An arginine projects from a short helix of the target, a luciferase domain-containing protein, placing a positive charge beside a stretch of valine, leucine, isoleucine and methionine side chains that lie mostly in loops. The binder set against this site is a 63-residue minibinder with two helices. All structures here are computed, so every effect on binding is a prediction rather than a measurement.

Target sequence: MTGSLVDLPARAGARPRTTPSNPHTQLDQQPDDDRPRRLLEERLAQLLPGVVWRPSMISVPGARAMTLPADAAQGPPEAFMVGTEFAHLHPALDHSLHLVLPPAVASRVVEAGWAEQHPVARRGLITSGAVLVYAPRDEEEAELVSRIVTASFEYARSGPA

Starting binder sequence: MSRRRRRRRDAIAAFFSGLFRLLLDIIDELDANGKGPDNEVYRFFAELFKLSIRTYQRIAAAM

Computed backbone of the complex, before any changes:
């Protein structure tokens, strides 16, 4: 379970609604408060050593980017959005994430209901590994989403596949 | 890192972020007007978008 997405359970309930194009945002099923988002942030701080949190250069105001120092950003160019930003967390009241995974991993995460392919990726304009990961609704989902983000982090750190 | 270098890096990123949004808006407009992925003008702007991403990454790595 930990360190792998092989045992990723299916997300409960219907897929959230999202916008069809830019800005790509989640429109429903967010929790009533920010506790799951805060637990996710706390977990990522523990799991992702060396990540530098910055304002996102590509997302909406208030989005928090996860970036790597240049010497740690060893993944292929397509693992990143802009610079060394491999993921970002959308502000309230969205709470979803955009991140990049290896295409096969992205497919599994999407199939399990935790994410959907980015609209720009659906058009074939960026890697098929670019996804929106749905906002966690509780503590258990915050843990599951943290594993998905960890996979993106490892992709961004790992050299070319 | 100096404030000047950081300001230059941020300005370049902001320029390219705006360019990416503009090119995606053009692609969206072409598609909405029946000029979708099999249209030559659409493909030109789609390739320009992909080139601009690669160009930005090259410039950013050199900063």
């Amino acid at each position: 379970m930990t360190g792998s997405l092989v045992d990723l359970p299916a997300r409960a309930g219907a897929r959230p609604r999202t916008t069809p194009s830019n800005p790509h945002t989640q429109l429903d099923q967010q929790p009533d408060d920010d506790r799951p988002r805060r637990l996710l942030e706390e977990r990522l701080a523990q799991l992702l050593p060396g990540v530098v949190w910055r304002p996102s250069m590509i997302s909406v105001p208030g989005a928090r980017a996860m970036t790597l120092p240049a010497d740690a950003a060893q993944g292929p160019p397509e693992a990143f959005m802009v610079g060394t930003e491999f993921a970002h967390l959308h502000p309230a009241l969205d709470h979803s994430l955009h991140l990049v995974l290896p295409p096969a991993v992205a497919s599994r995460v999407v199939e399990a209901g935790w994410a959907e392919q980015h609209p720009v990726a659906r058009r074939g304009l960026i890697t098929s590994g670019a996804v929106l990961v749905y906002a966690p609704r509780d503590e258990e989902e915050a843990e599951l989403v943290s594993r998905i983000v960890t996979a993106s982090f490892e992709y961004a750190r790992s050299g070319p596949a | 890192m100096s404030r000047r270098r950081r300001r230059r890096r941020d300005a370049i990123a902001a320029f390219f972020s705006g360019l990416f949004r503009l090119l995606l808006d053009i692609i969206d407009e072409l598609d909405a007007n029946g000029k979708g992925p099999d249209n030559e003008v659409y493909r030109f702007f789609a390739e320009l978008f992909k080139l601009s991403i690669r160009t930005y990454q090259r410039i950013a790595a050199a900063m």

Each mutant is compared with the template, the best design up to that point. The starting binder is the first template.

## Mutant 1: Ser17Asp

Ser17, in the binder's first helix, only grazes target Met57 and Ile58. With aspartate here, the design is predicted to bind worse. It has no reliable docked position, perhaps because a larger, charged group is poorly accommodated beside these nonpolar residues.

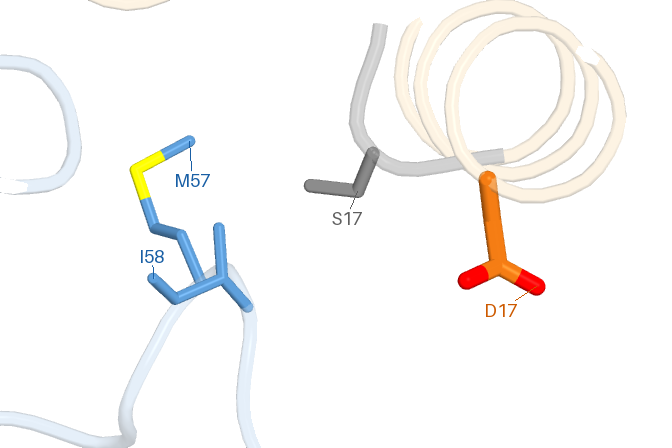
Ser17Asp beside target Met57 and Ile58, with the old side chain in gray, the new one in orange and target residues in blue. Throughout, dashed lines are the polar contacts of just the one model drawn; only those that persist from model to model count as bonds in the text.

## Mutant 2: Tyr42Phe

This change removes the hydroxyl from Tyr42, a second-helix residue in light contact with target Arg123. The calculation disfavors it and leaves the binder's placement uncertain. The hydroxyl may offer the arginine a polar partner that a bare ring cannot replace.

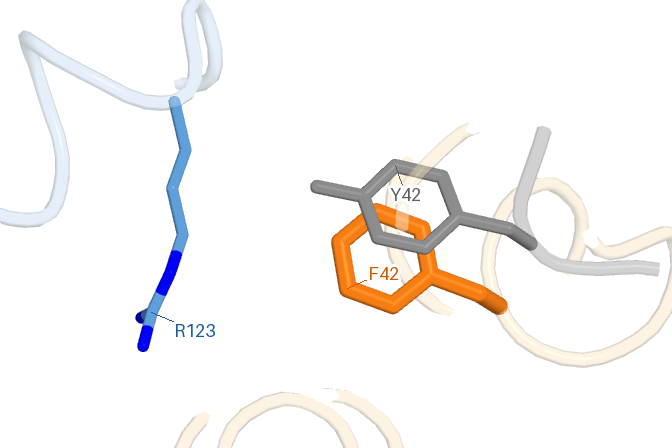
Tyr42Phe with target Arg123.

## Mutant 3: Gln57Leu

Leucine replaces binder Gln57, which lies in the second helix and has no consistent partner on the target. The modelled interaction gets weaker. Leu57 rests against target Pro77, binder Tyr56 meets target Gly83, and binder Arg21 hydrogen-bonds to the backbone of target Ser59, while binder Ala13 leaves target Met57. These contacts do not readily explain the decline.

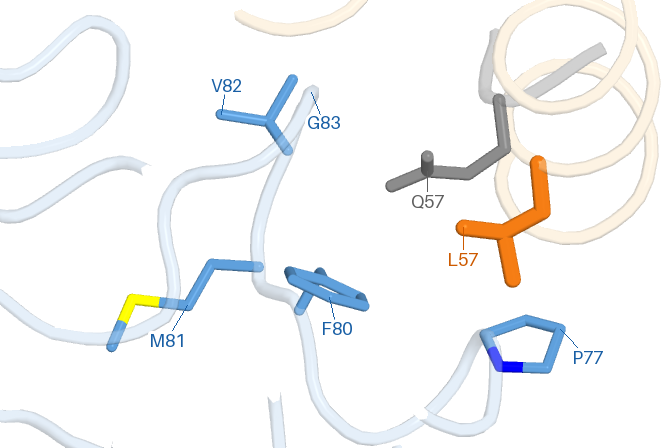
Gln57Leu with target Pro77 and Phe80 through Gly83.

## Mutant 4: Leu24Asn

Leu24 of the first helix sits against target Val120. Asparagine, similar in size but polar, is predicted to bind far worse. No dependable complex emerges. The likely cost is that an amide must shed water to approach the valine and gets little in return.

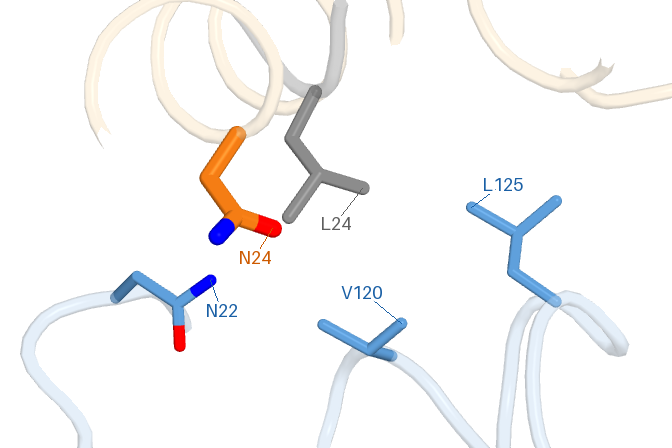
Leu24Asn among target Asn22, Val120 and Leu125.

## Mutant 5: Phe49Tyr

Phe49, on the second helix, nestles among target Val120, Leu125 and Ile126. Adding a hydroxyl to its ring is disfavored by the calculation. The binding arrangement becomes uncertain, suggesting that this hydrophobic cluster has little tolerance for a polar group.

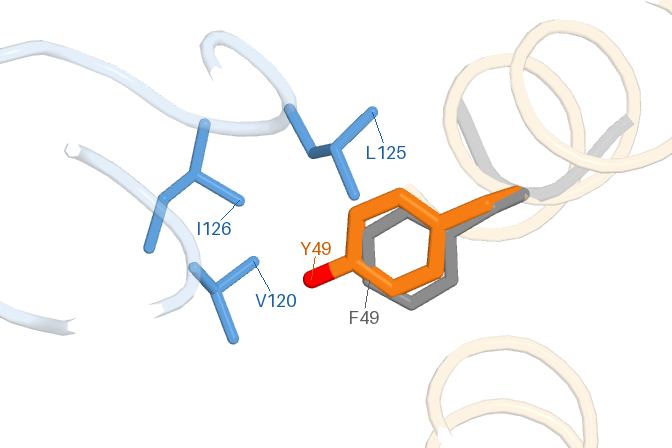
Phe49Tyr laid onto the template's pose, with target Val120, Leu125 and Ile126.

## Mutant 6: Ser17Tyr

Binder Ser17, at the fringe of target Met57 and Ile58, now becomes a large aromatic residue. The mutant is predicted to bind worse and cannot be placed with confidence. Since aspartate and tyrosine differ chemically but both exceed serine in size, limited room is a plausible shared cause.

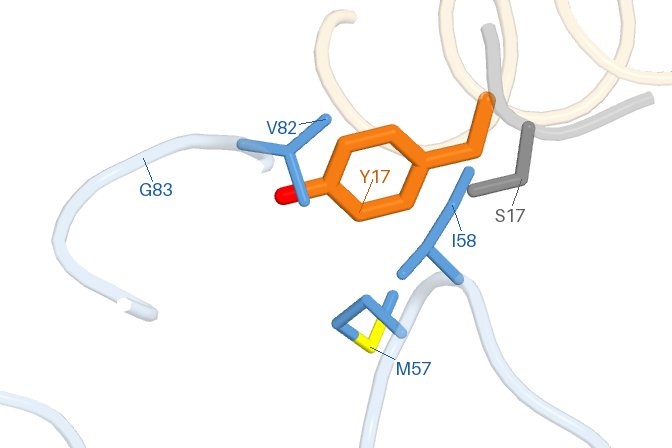
Ser17Tyr with target Met57, Ile58, Val82 and Gly83.

## Mutant 7: Glu47Arg

This change reverses the charge of Glu47, a second-helix residue with no lasting target contact. The modelled interaction is essentially unchanged, and the template stays. Arginine finds no partner either, so charge at this position appears to matter little.

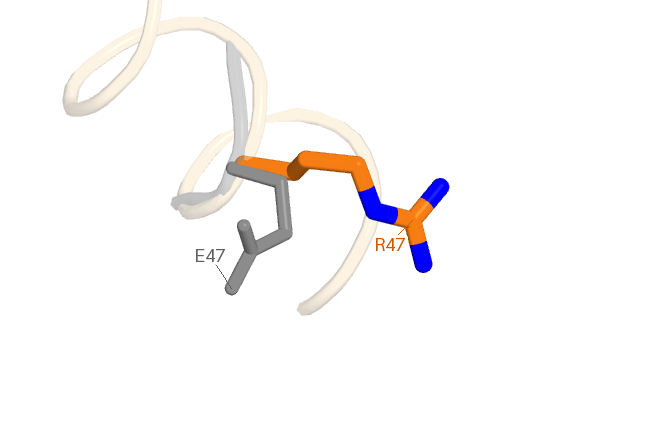
Glu47Arg with the old binder laid onto the new pose and no target residue near enough to draw.

## Mutant 8: Phe20Lys

Lysine replaces Phe20, whose ring extends from the first helix to target Val82. The calculation disfavors the change and yields no trustworthy pose. A flexible chain ending in a charge probably covers the valine less well than a broad nonpolar ring does.

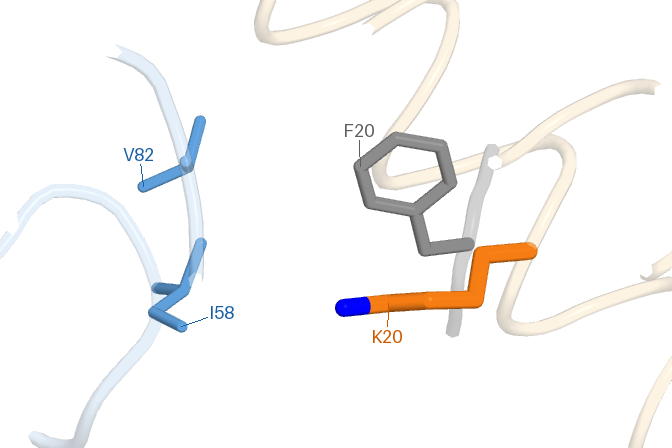
Phe20Lys beside target Ile58 and Val82.

## Mutant 9: Tyr56Leu

Binder Tyr56 also contacts target Val82, from the second helix. With leucine in its place, the modelled interaction gets much weaker. The binder has no well-defined position on the target. Hydrophobicity alone seems insufficient here, and leucine may lack the reach, flat face or polar tip of tyrosine.

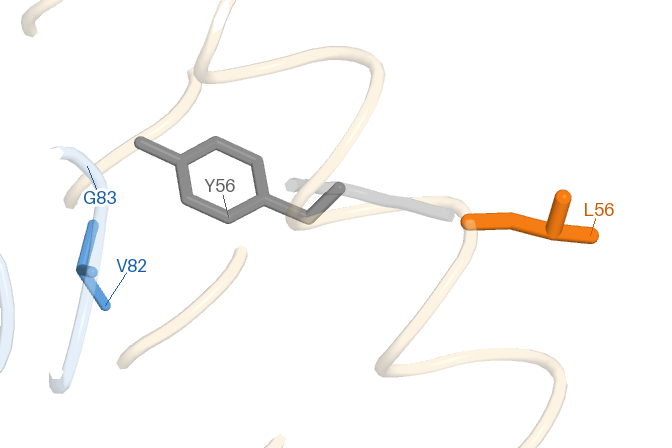
Tyr56Leu laid onto the template's pose, with target Val82 and Gly83.

## Mutant 10: Leu24Phe

Phenylalanine enlarges binder Leu24, the neighbor of target Val120, while keeping it nonpolar. This design is predicted to bind worse. Its docking is unreliable, possibly because the rigid six-membered ring is too bulky for the space leucine occupies.

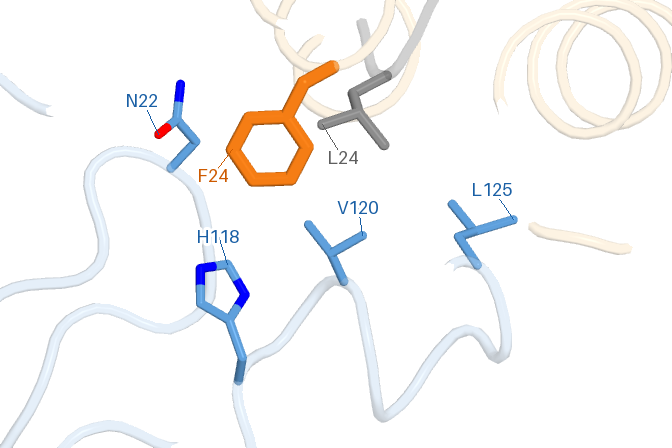
Leu24Phe among target Asn22, His118, Val120 and Leu125.

## Mutant 11: Leu24His

The same binder leucine, lying against target Val120, becomes histidine. Predicted binding is about the same, and the template keeps leucine. His24 retains the valine contact and hydrogen-bonds to target Asn22 and Arg123, while binder Ile27 comes against that arginine. Histidine is smaller than phenylalanine, and its hydrogen bonds may repay the cost of burying polar atoms in a way that asparagine does not.

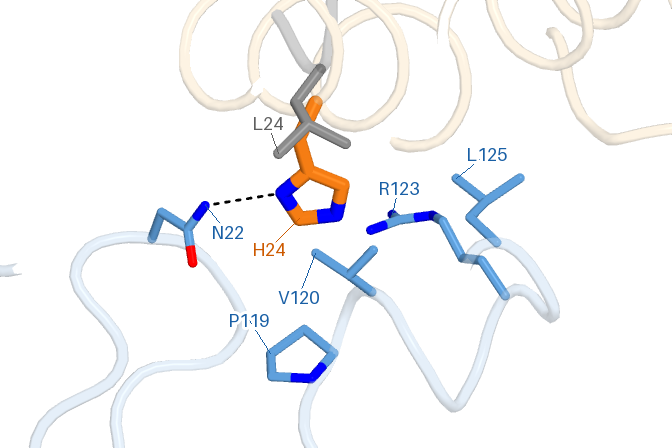
Leu24His with target Asn22, Pro119, Val120, Arg123 and Leu125.

## Mutant 12: Glu47Pro

Proline replaces binder Glu47, which stands clear of the target. The modelled interaction weakens. Pro47 likewise makes no steady contact, and the one addition, binder Phe20 against target Ile58, does not account for the result. Proline lacks the backbone NH needed for helical hydrogen bonding, so it probably disturbs the helix that presents Phe49.

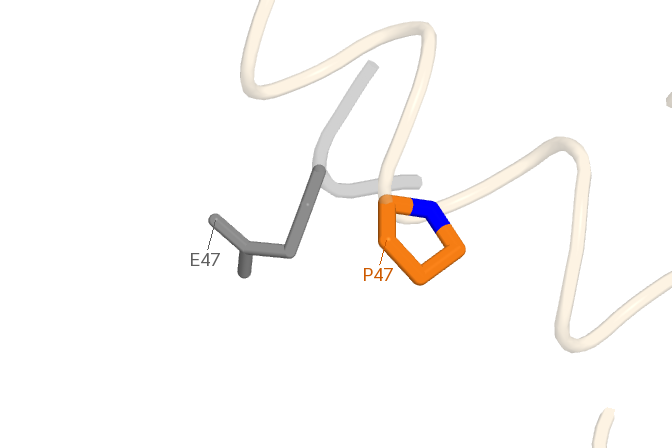
Glu47Pro, with no target residue close enough to be shown.

## Mutant 13: Asp28Glu

Asp28, in the first helix, forms a salt bridge with target Arg123. Glutamate keeps the charge and adds a methylene group. The change is strongly favored by the calculation, and this mutant becomes the template.

Glu28 gives up the salt bridge and lies against target Asn22, hydrogen-bonding to both its backbone and its side chain. Target Arg123 now contacts binder Asp31 and hydrogen-bonds to binder Tyr42. The extra length apparently lets the acid reach the asparagine's loop while other residues take over the arginine. Even a conservative change can reorganize a polar network.

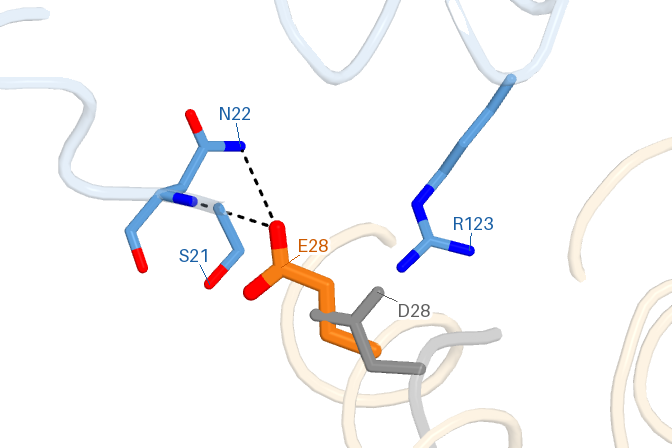
Asp28Glu with target Ser21, Asn22 and Arg123.

## Mutant 14: Phe49His

On the Glu28 template, histidine replaces binder Phe49 amid target Val120, Leu125 and Ile126. The mutant is predicted to bind much worse, with no convincing bound arrangement. As with tyrosine, a ring remains but polarity is added, which suggests that the cluster needs a fully nonpolar partner.

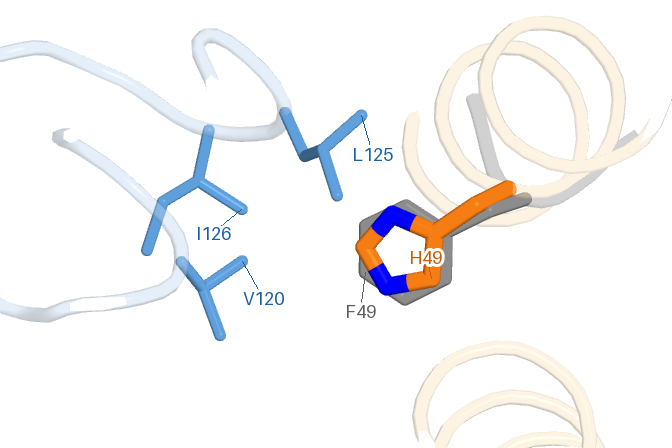
Phe49His beside target Val120, Leu125 and Ile126.

## Mutant 15: Gln57Asn

In the current template, binder Gln57 touches target Pro77. Shortening it to asparagine makes the modelled interaction stronger, and the change is carried forward with Asp28Glu.

Asn57 hydrogen-bonds to the backbone of target Gly83, a role that binder Tyr56 gives up. Binder Phe20 gains contact with target Met57, and binder Arg21 bonds to the backbone of target Ser59. Against this, binder Phe49 loses touch with target Val120, and binder Arg9 approaches the similarly charged target Arg54. The short amide probably suits the glycine backbone, offering a hydrogen bond that a leucine side chain cannot make.

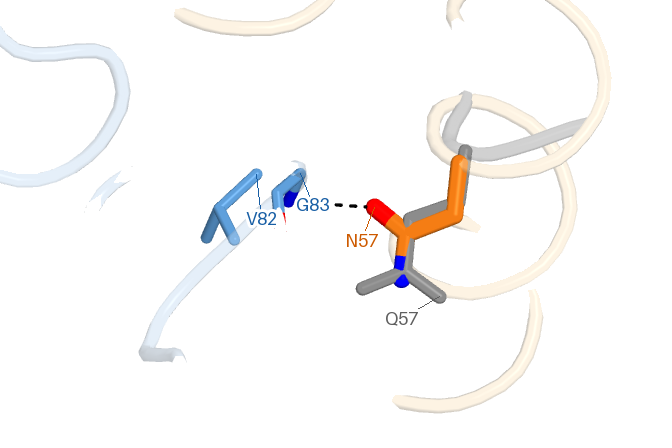
Gln57Asn near target Val82 and Gly83, with the old binder laid onto the new pose.

## Mutant 16: Ala13Glu

Ala13, on the first helix, rests on target Met57. Glutamate here is neither favored nor disfavored to any clear degree, so alanine stays. Glu13 keeps the methionine contact and adds a salt bridge to target Arg54. That attraction may do no more than offset the water each charge must give up.

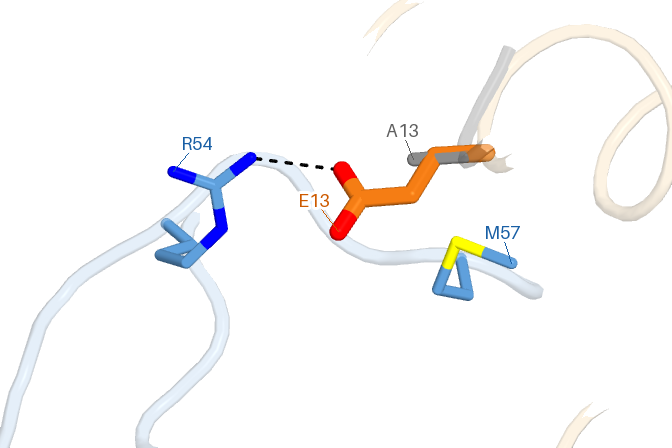
Ala13Glu with target Arg54 and Met57.

## Mutant 17: Arg21Met

Methionine replaces Arg21, a first-helix residue that hydrogen-bonds to the backbone of target Ser56 and Ser59. The design is predicted to bind better and becomes the template. Met21 trades those bonds for nonpolar contact with target Ile58. Covering the isoleucine is plausibly worth more than hydrogen bonds for which water also competes.

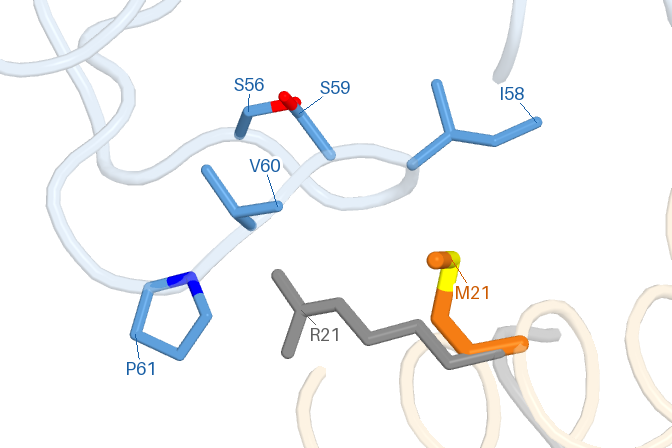
Arg21Met with target Ser56 and Ile58 through Pro61.

## Mutant 18: Tyr56Glu

Binder Tyr56 now spans target Met57 and Val82. When it becomes glutamate, the modelled interaction gets weaker. Glu56 still reaches the methionine but loses the valine. Taken with the leucine mutant, this points to the broad aromatic ring as the useful feature.

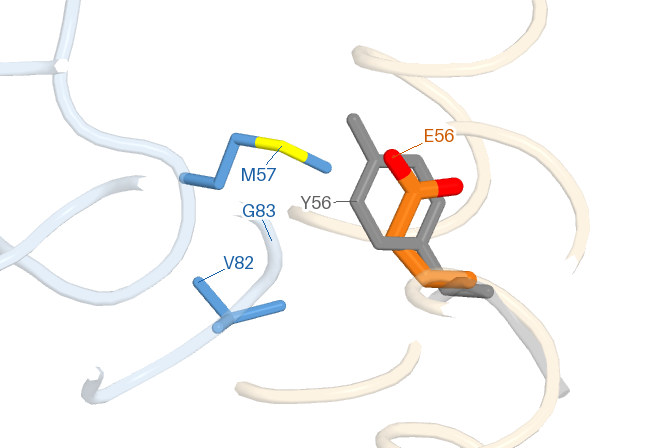
Tyr56Glu beside target Met57, Val82 and Gly83.

## Mutant 19: Ile53Arg

Arginine takes the place of Ile53, which leans on target Val82 from the second helix. The calculation disfavors this mutant. Arg53 hydrogen-bonds to the backbone of target Met81 and touches target Ile126, but the valine contact disappears and binder Phe49 loses its own contact with that isoleucine. The long, charged side chain seems to displace more useful packing than it supplies.

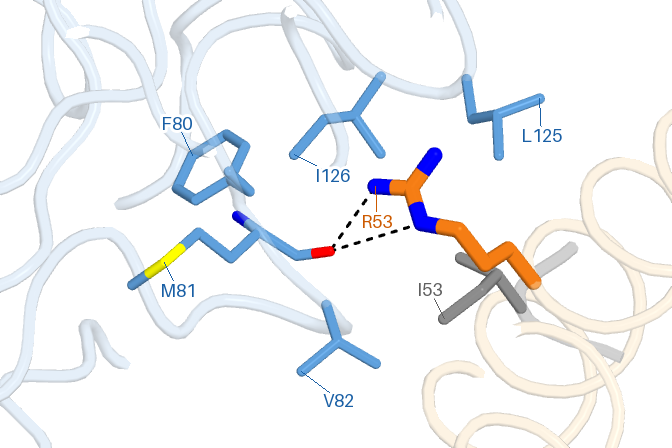
Ile53Arg among target Phe80, Met81, Val82, Leu125 and Ile126.

## What the target asks of a binder

The best design overall is Arg21Met/Asp28Glu/Gln57Asn. It is predicted to bind far better than the starting binder, and its interface is modelled with confidence.

Final binder sequence: MSRRRRRRRDAIAAFFSGLFMLLLDIIEELDANGKGPDNEVYRFFAELFKLSIRTYNRIAAAM

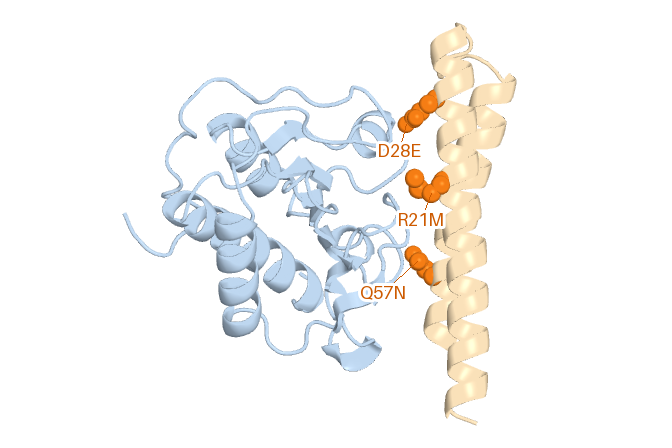
The final complex, with the target in pale blue, the binder in pale orange and the Arg21Met/Asp28Glu/Gln57Asn side chains as orange spheres.

The predictions favor a closely fitted hydrophobic center. Binder Phe49 supplies a nonpolar ring for target Val120, Leu125 and Ile126, and binder Phe20, Ile53 and Tyr56 gather around target Val82. Binder position 21 does better with methionine against target Ile58. Position 24 suits a medium-sized residue, either leucine or a histidine that finds hydrogen-bond partners. Position 17 appears to need a small one, and its serine bonds to the backbone of target Met57 in the final model.

Around this center, the predictions favor polar groups of suitable length. Binder Glu28 reaches target Asn22, binder Asn57 meets the backbone of target Gly83, and binder Asp31 and Tyr42 engage target Arg123 through a salt bridge and a hydrogen bond.

They disfavor charge at binder positions 20, 53 and 56, loss of the ring at 56, polar rings at 49, added bulk at 17, phenylalanine or asparagine at 24, and proline within the second helix. A new hydrogen bond or salt bridge does not by itself improve predicted binding, and must be weighed against the water and the packing it displaces.